The target was the medium/long-chain acyl-CoA thioesterase YigI from Crocinitomicaceae: MIDQDIVELYKHSNQFGKEIDLQYDILPDGEVINRITIGQKHLATPVAAHGGVMAALADSTLGVAALAVSQKNGNLVSTVEFKINYLKPALLGDTIRGISRVRQVGKKLIFVEADFVNQKDELVATASGTFNQYPFTKVFNF

The starting design was an 86-residue minibinder: MRVKILNMKLPESMSENEKQIVFLQLKILAKLLVKSKTKKKKEDMMKQIKKLAKKNGLGDIDVKLKKVGKNKYVVLFDGKPRIEVQ

Predicted starting complex, target first:
Amino acid sequence: MIDQDIVELYKHSNQFGKEIDLQYDILPDGEVINRITIGQKHLATPVAAHGGVMAALADSTLGVAALAVSQKNGNLVSTVEFKINYLKPALLGDTIRGISRVRQVGKKLIFVEADFVNQKDELVATASGTFNQYPFTKVFNF
Amino acid sequence: MRVKILNMKLPESMSENEKQIVFLQLKILAKLLVKSKTKKKKEDMMKQIKKLAKKNGLGDIDVKLKKVGKNKYVVLFDGKPRIEVQ
């Protein structure tokens, strides 16, 4: 369960997420699900979302999962790397959501995997990534 | 843990979004300060609160943590209660 002040900090700070309509659904158990509904501004073709939109959703989905672990130690996360596999187009009108799981937690690094499904629960993409933990106080480095 | 900002005004030149970010940062730091188990960690957290306050127009304030009840703490800026943690 992520600290809700941290979730709100991300929502207020993530200007890029606001520009691409990245949404945060907070489930009853405090789990956070990221989703994007594909609109005109997301398109790379007349019908399909730009791969970069899906990559942004993936980076956020993986990162939120890593953050749920790291925040217990007073840490935030930053992306070291991730890979996305585009399996099916994300089409205009689709709502794509990420379903994540943490696979490994080390001292500094957290490895996360995720599946991305549309409103019909069809698999659209998969991703995996490595996240570096750093102290929350570095965000305030002046 | 619940955290409340007490009568803290940030500069009017800041947007509401910027003010909310600062308030959320202060809340998170206050929780970390209360959870800190060593004197050194507490001093480090208070120093970080001081830095954030100075950057955001609250001046070069002195930061102290005071226990005011069972599971209730107050972070003082120049002796004045500014953040309550319970």

The site joined two parts of the target. Near its N-terminus, acidic D3, D5 and E8 lay beside hydrophobic I6 and L9, followed by H12, S13 and K18. Its C-terminal stretch offered T137 and the aromatic rings of F136, F140 and F142. The binder's first helix spanned both parts, while its second met the C-terminal stretch.

All structures and outcomes here were computed, and none was measured in an experiment. Each variant was built on the running best and compared with it.

## Variant 1: K31H

K31H was predicted to bind less well than the starting design. On the binder's first helix, K31 had formed salt bridges with target D3 and D5. Histidine, shorter and mostly uncharged, made no lasting contact. Binder K27 picked up a bridge to D5, but that apparently could not replace the original pairing.

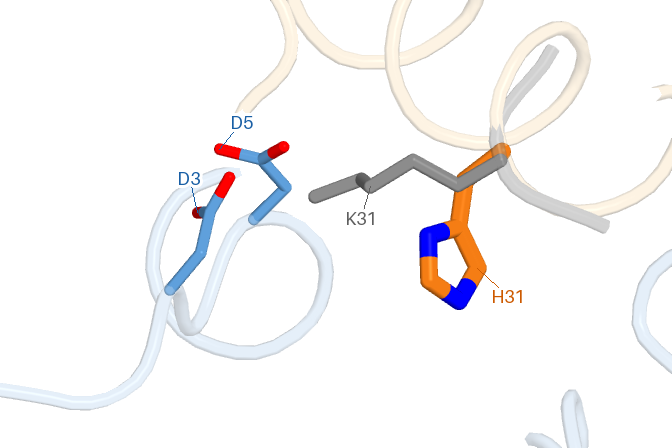
K31H beside target D3 and D5, with the old side chain in gray, the new one in orange and target residues in blue. Throughout, dashed lines are the polar contacts of just the one model drawn; the text counts only contacts that most of the models share.

## Variant 2: Q25I, L26F and K51L

The predicted consequence of Q25I, L26F and K51L was weaker binding. On the first helix, Q25 had touched target F140, and isoleucine added L9 and F136. Position 26 stayed off the interface, while position 51, on the second helix, traded target F142 for T137. The pose shifted, and binder N17 lost its hydrogen bond to target K18. No single replacement could be blamed.

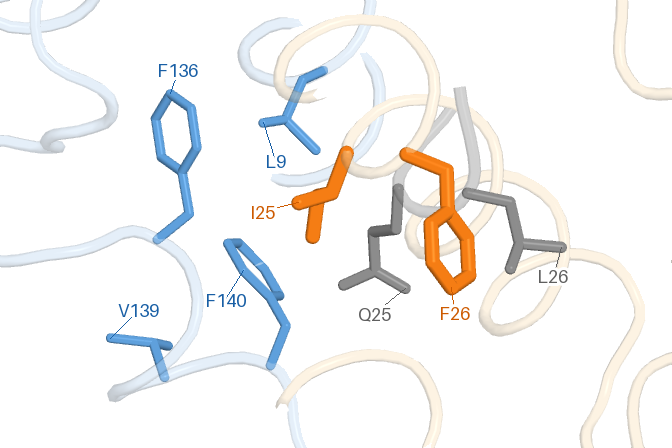
Q25I and L26F with target L9, F136, V139 and F140.

## Variant 3: Q25F

The Q25F variant's affinity was estimated to be lower than that of the running best. Where glutamine had met only target F140, the ring also reached L9, L76, F136 and V139. Elsewhere, binder N17 lost its bond to target K18, and binder M45 left target T137. The added bulk may have unsettled the wider interface.

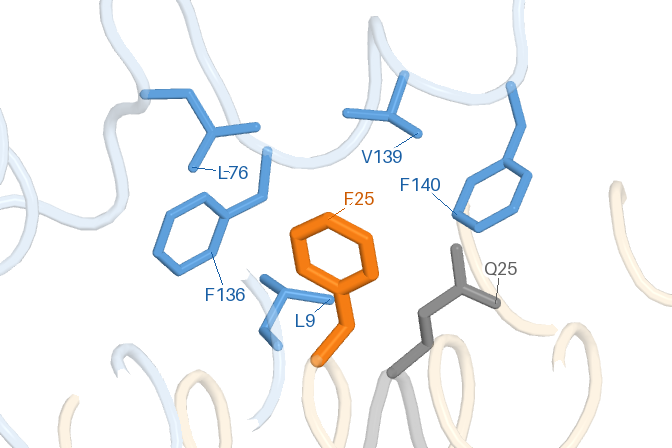
Q25F among target L9, L76, F136, V139 and F140.

## Variant 4: K51G

When K51G was modeled, the complex was about as stable as before. Lysine had rested against target F142, which glycine only grazed, suggesting that this second-helix contact contributed little. The replacement was not kept.

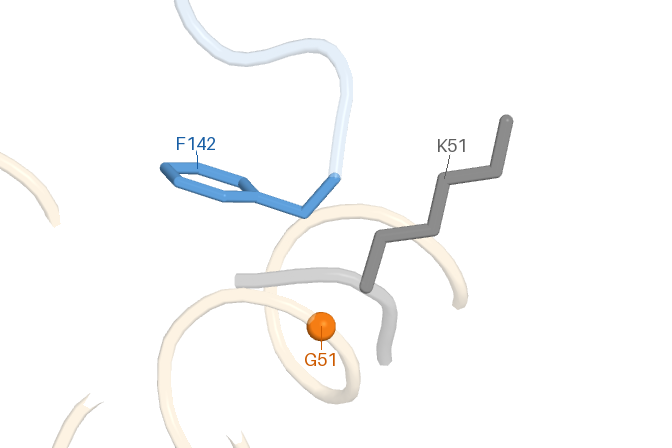
K51G with target F142.

## Variant 5: I28Y, L52M and K55T

Introduced into the running best, I28Y, L52M and K55T produced a predicted loss in binding. Binder I28 had nestled among target D5, I6, L9 and F136. On the second helix, L52 had no regular partner and K55 leaned on target F142. The variant could not be placed reliably, so crowding by tyrosine was only one possible cause.

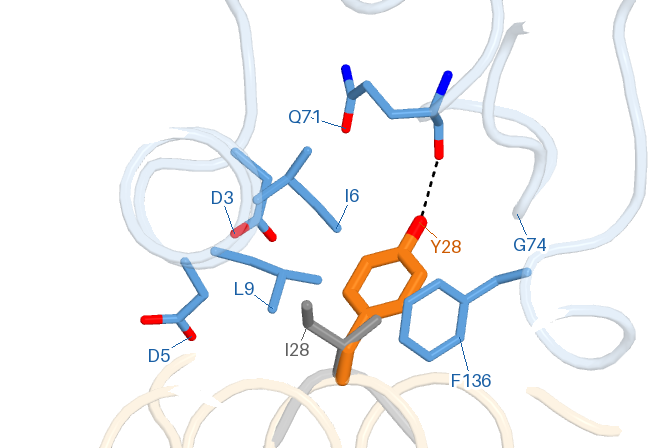
I28Y with target residues including D5, I6, L9 and F136.

## Variant 6: K51I

Taken on its own, K51I appeared binding-neutral in the prediction. Isoleucine gave up lysine's contact with target F142, and binder K55 lost touch with that ring too. This edge of the interface again seemed dispensable, and the starting design remained the running best.

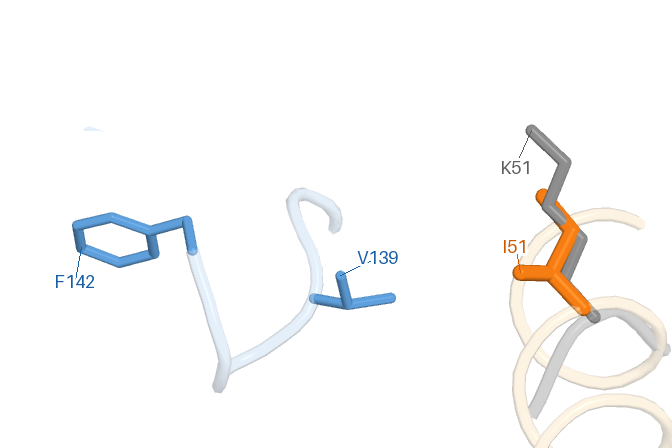
K51I with target V139 and F142.

## Variant 7: Q25I

For Q25I alone, the computed result was a loss in binding relative to the running best. Isoleucine kept glutamine's contact with target F140 and added L9 and F136. However, binder L29 left F140, and binder N17 exchanged its hydrogen bonds to target K18 and the H12 backbone for one to the H12 side chain. As with phenylalanine, more hydrophobic contact here seemed to carry a cost elsewhere.

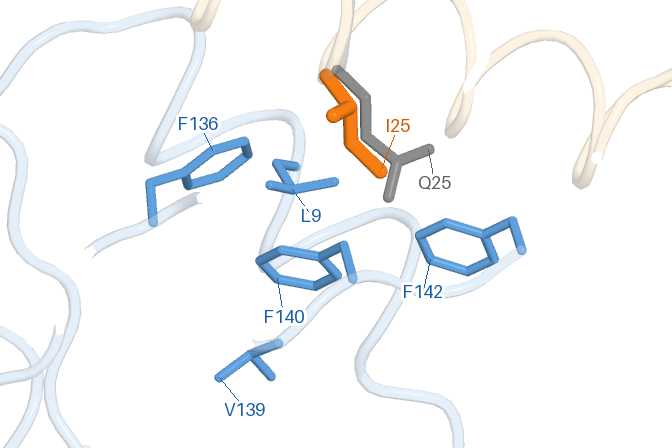
Q25I with target L9, F136, V139, F140 and F142.

## Variant 8: K27Y, I28R and L29R

Together, K27Y, I28R and L29R greatly weakened predicted binding. These first-helix neighbors had covered target D5, I6, L9, F136 and F140, and no dependable pose emerged once they were replaced. Putting charged arginines against a largely hydrophobic patch was plausibly costly, though the replacements were not tested separately.

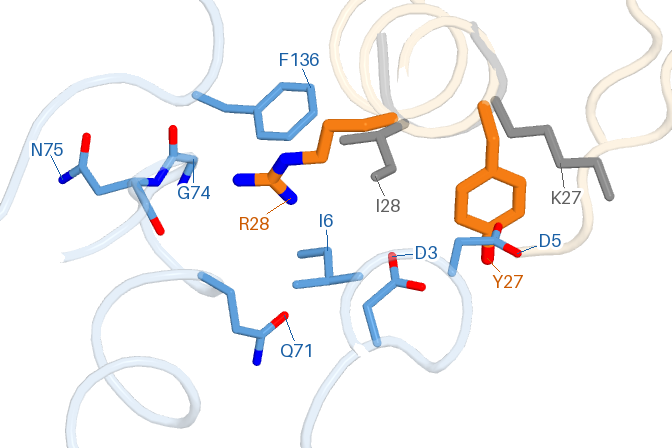
I28R and K27Y laid onto the earlier design's pose, near target D3, D5, I6 and F136.

## Variant 9: Q25T

The Q25T variant's affinity was estimated to exceed that of the running best. Threonine lay against target F136, where glutamine had met F140, and no other contacts changed. Given the results for isoleucine and phenylalanine, a small polar side chain may have let the first helix sit more comfortably. Q25T was carried forward.

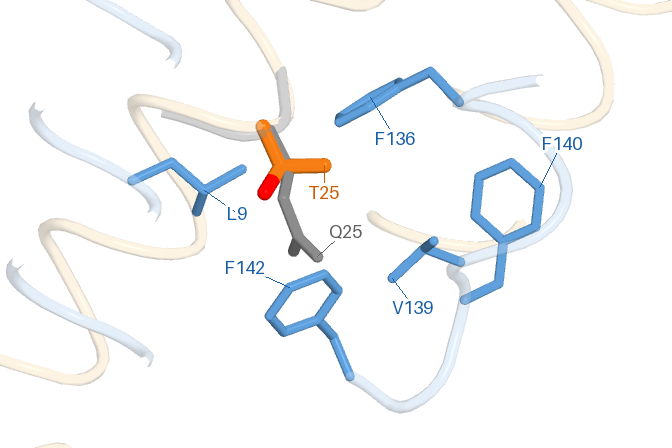
Q25T with target L9, F136, V139, F140 and F142.

## Variant 10: K31G

When K31G was modeled, the complex was strongly destabilized. With no side chain, glycine lost the salt bridges to target D3 and D5, and it may also have loosened the first helix. Binder K27 again bridged to D5 without making up the difference.

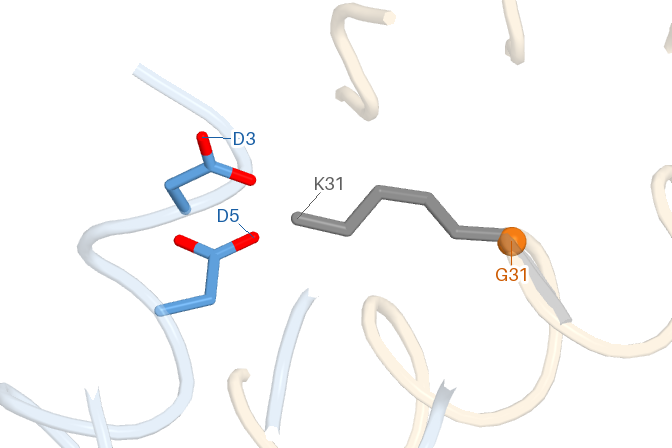
K31G with target D3 and D5.

## Variant 11: K55R

Added to the running best, K55R produced no net change in predicted binding. In that design, K55 lay against target F142 and hydrogen-bonded to its backbone. Arginine merely brushed F140 and F142, so those lysine contacts probably mattered little. The replacement was not kept.

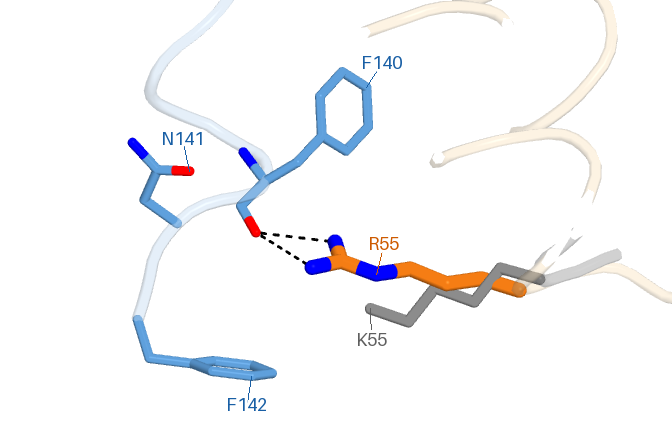
K55R with target F140, N141 and F142.

## Variant 12: L24Y

By itself, L24Y appeared to favor binding in the model. Tyrosine met the same target residues as leucine had from the first helix: D5, E8, L9 and H12. A broad ring with a polar tip may have better suited this mix of hydrophobic and polar surface. Meanwhile, binder L52 gained contact with target F140, and binder K55 left target F142. L24Y joined Q25T in the running best.

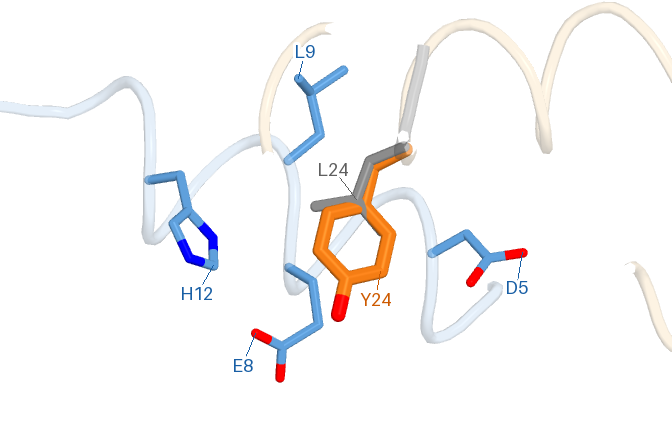
L24Y with target D5, E8, L9 and H12.

## Variant 13: Q20Y, L29E and K55I

With Q20Y, L29E and K55I, computed binding fell far below the running best. Each position kept its target partner: 20 met H12, 29 met F136, and 55 skimmed F140. Binder Y24 lost H12, although binder Q48 gained a hydrogen bond to the target's T137 backbone. Glutamate's charge against a hydrophobic ring was a plausible culprit, but its effect was not isolated.

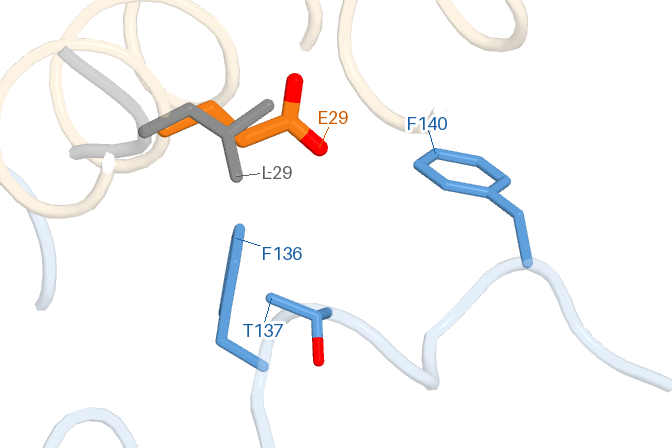
L29E with target F136, T137 and F140.

## Variant 14: I21E

The expected consequence of I21E was much weaker binding. On the first helix, I21 had fitted against target L9, H12 and S13. The glutamate variant had no trustworthy placement, but burying a charge beside L9 would probably be unfavorable.

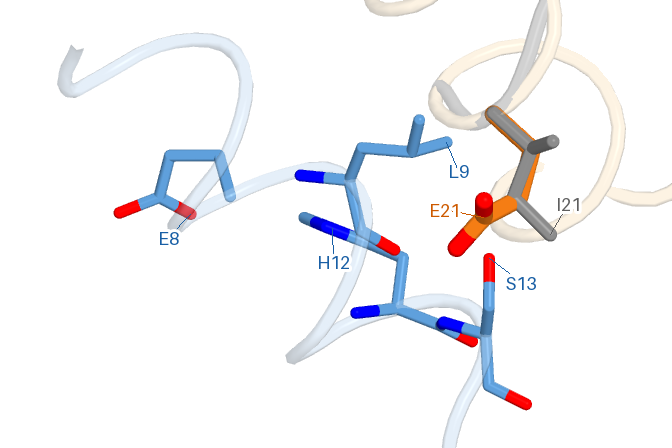
I21E laid onto the earlier design's pose, with target E8, L9, H12 and S13.

## Variant 15: V3A, T25S and Q48H

With V3A, T25S and Q48H, estimated affinity rose above that of the running best. On the binder's first strand, V3 had lacked a steady partner, whereas alanine lightly touched target D5. Threonine 25 had by now met target F136 and F140, and serine kept only F140. On the second helix, H48 retained glutamine's contact with target T137. These contacts did not explain the gain or single out a replacement. All three were carried forward.

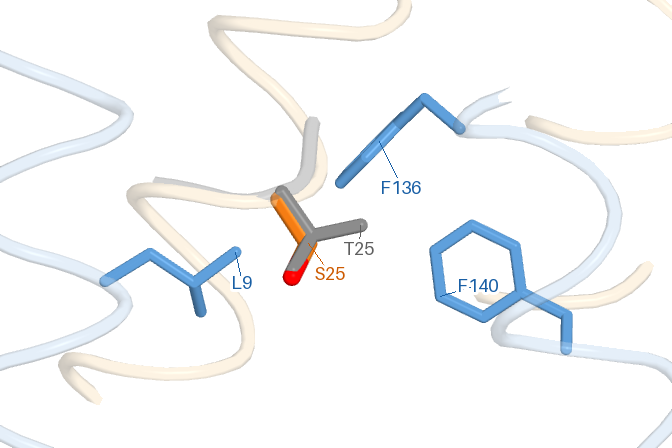
T25S with target L9, F136 and F140.

## Variant 16: K31R

Modeling K31R gave a much less stable complex. Arginine preserved lysine's salt bridges with target D3 and D5 and also pressed against D5, while binder Y24 lost contact with target H12. Positive charge was evidently not enough, and lysine's particular shape may have mattered. The contacts did not account for so large a drop.

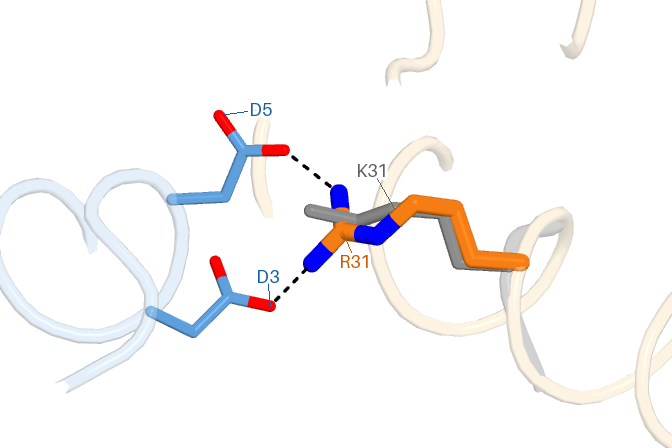
K31R with target D3 and D5.

## Variant 17: I21L

Introduced into the running best, I21L produced a large loss in predicted binding. Leucine retained target H12 and S13 but lost L9, while binder K27 gained a salt bridge to target D5. Since leucine matches isoleucine in size, the position of the branch probably mattered for reaching L9.

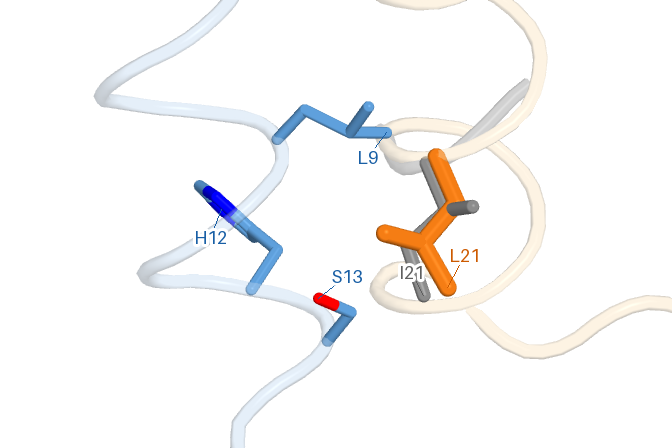
I21L with target L9, H12 and S13.

## The overall best

Variant 15 was the best design, with far better predicted binding than the start. It differed from the start by V3A, L24Y, Q25S and Q48H.

Its sequence was: MRAKILNMKLPESMSENEKQIVFYSLKILAKLLVKSKTKKKKEDMMKHIKKLAKKNGLGDIDVKLKKVGKNKYVVLFDGKPRIEVQ

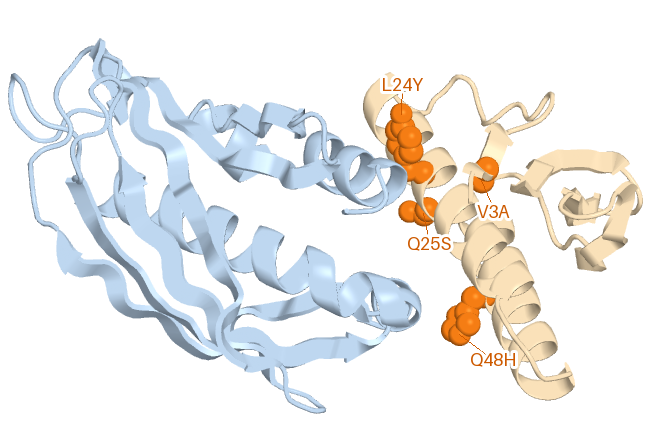
The final complex, with the target in pale blue, the binder in pale orange and side chains that differ from the start as orange spheres.

## What this target wants

The predictions favored an interface carried by the binder's first helix. They preferred isoleucine at 21, against target L9, H12 and S13, and lysine at 31, paired with target D3 and D5. Even conservative replacements at these positions were very costly. Tyrosine was favored over leucine at 24, and position 25 did best with small, polar threonine or serine, though serine was tested only in combination.

The best design also kept N17's hydrogen bonds to target H12 and K18, along with hydrophobic side chains at 28 and 29, near target F136. On the second helix, positions 51 and 55 tolerated the single replacements tried.

The predictions argued against charge at 21 and, on evidence from combined replacements only, against charge at 28 or 29 and added bulk at 28. They also disfavored larger hydrophobic residues at 25, which touched more of the target yet were expected to bind less well.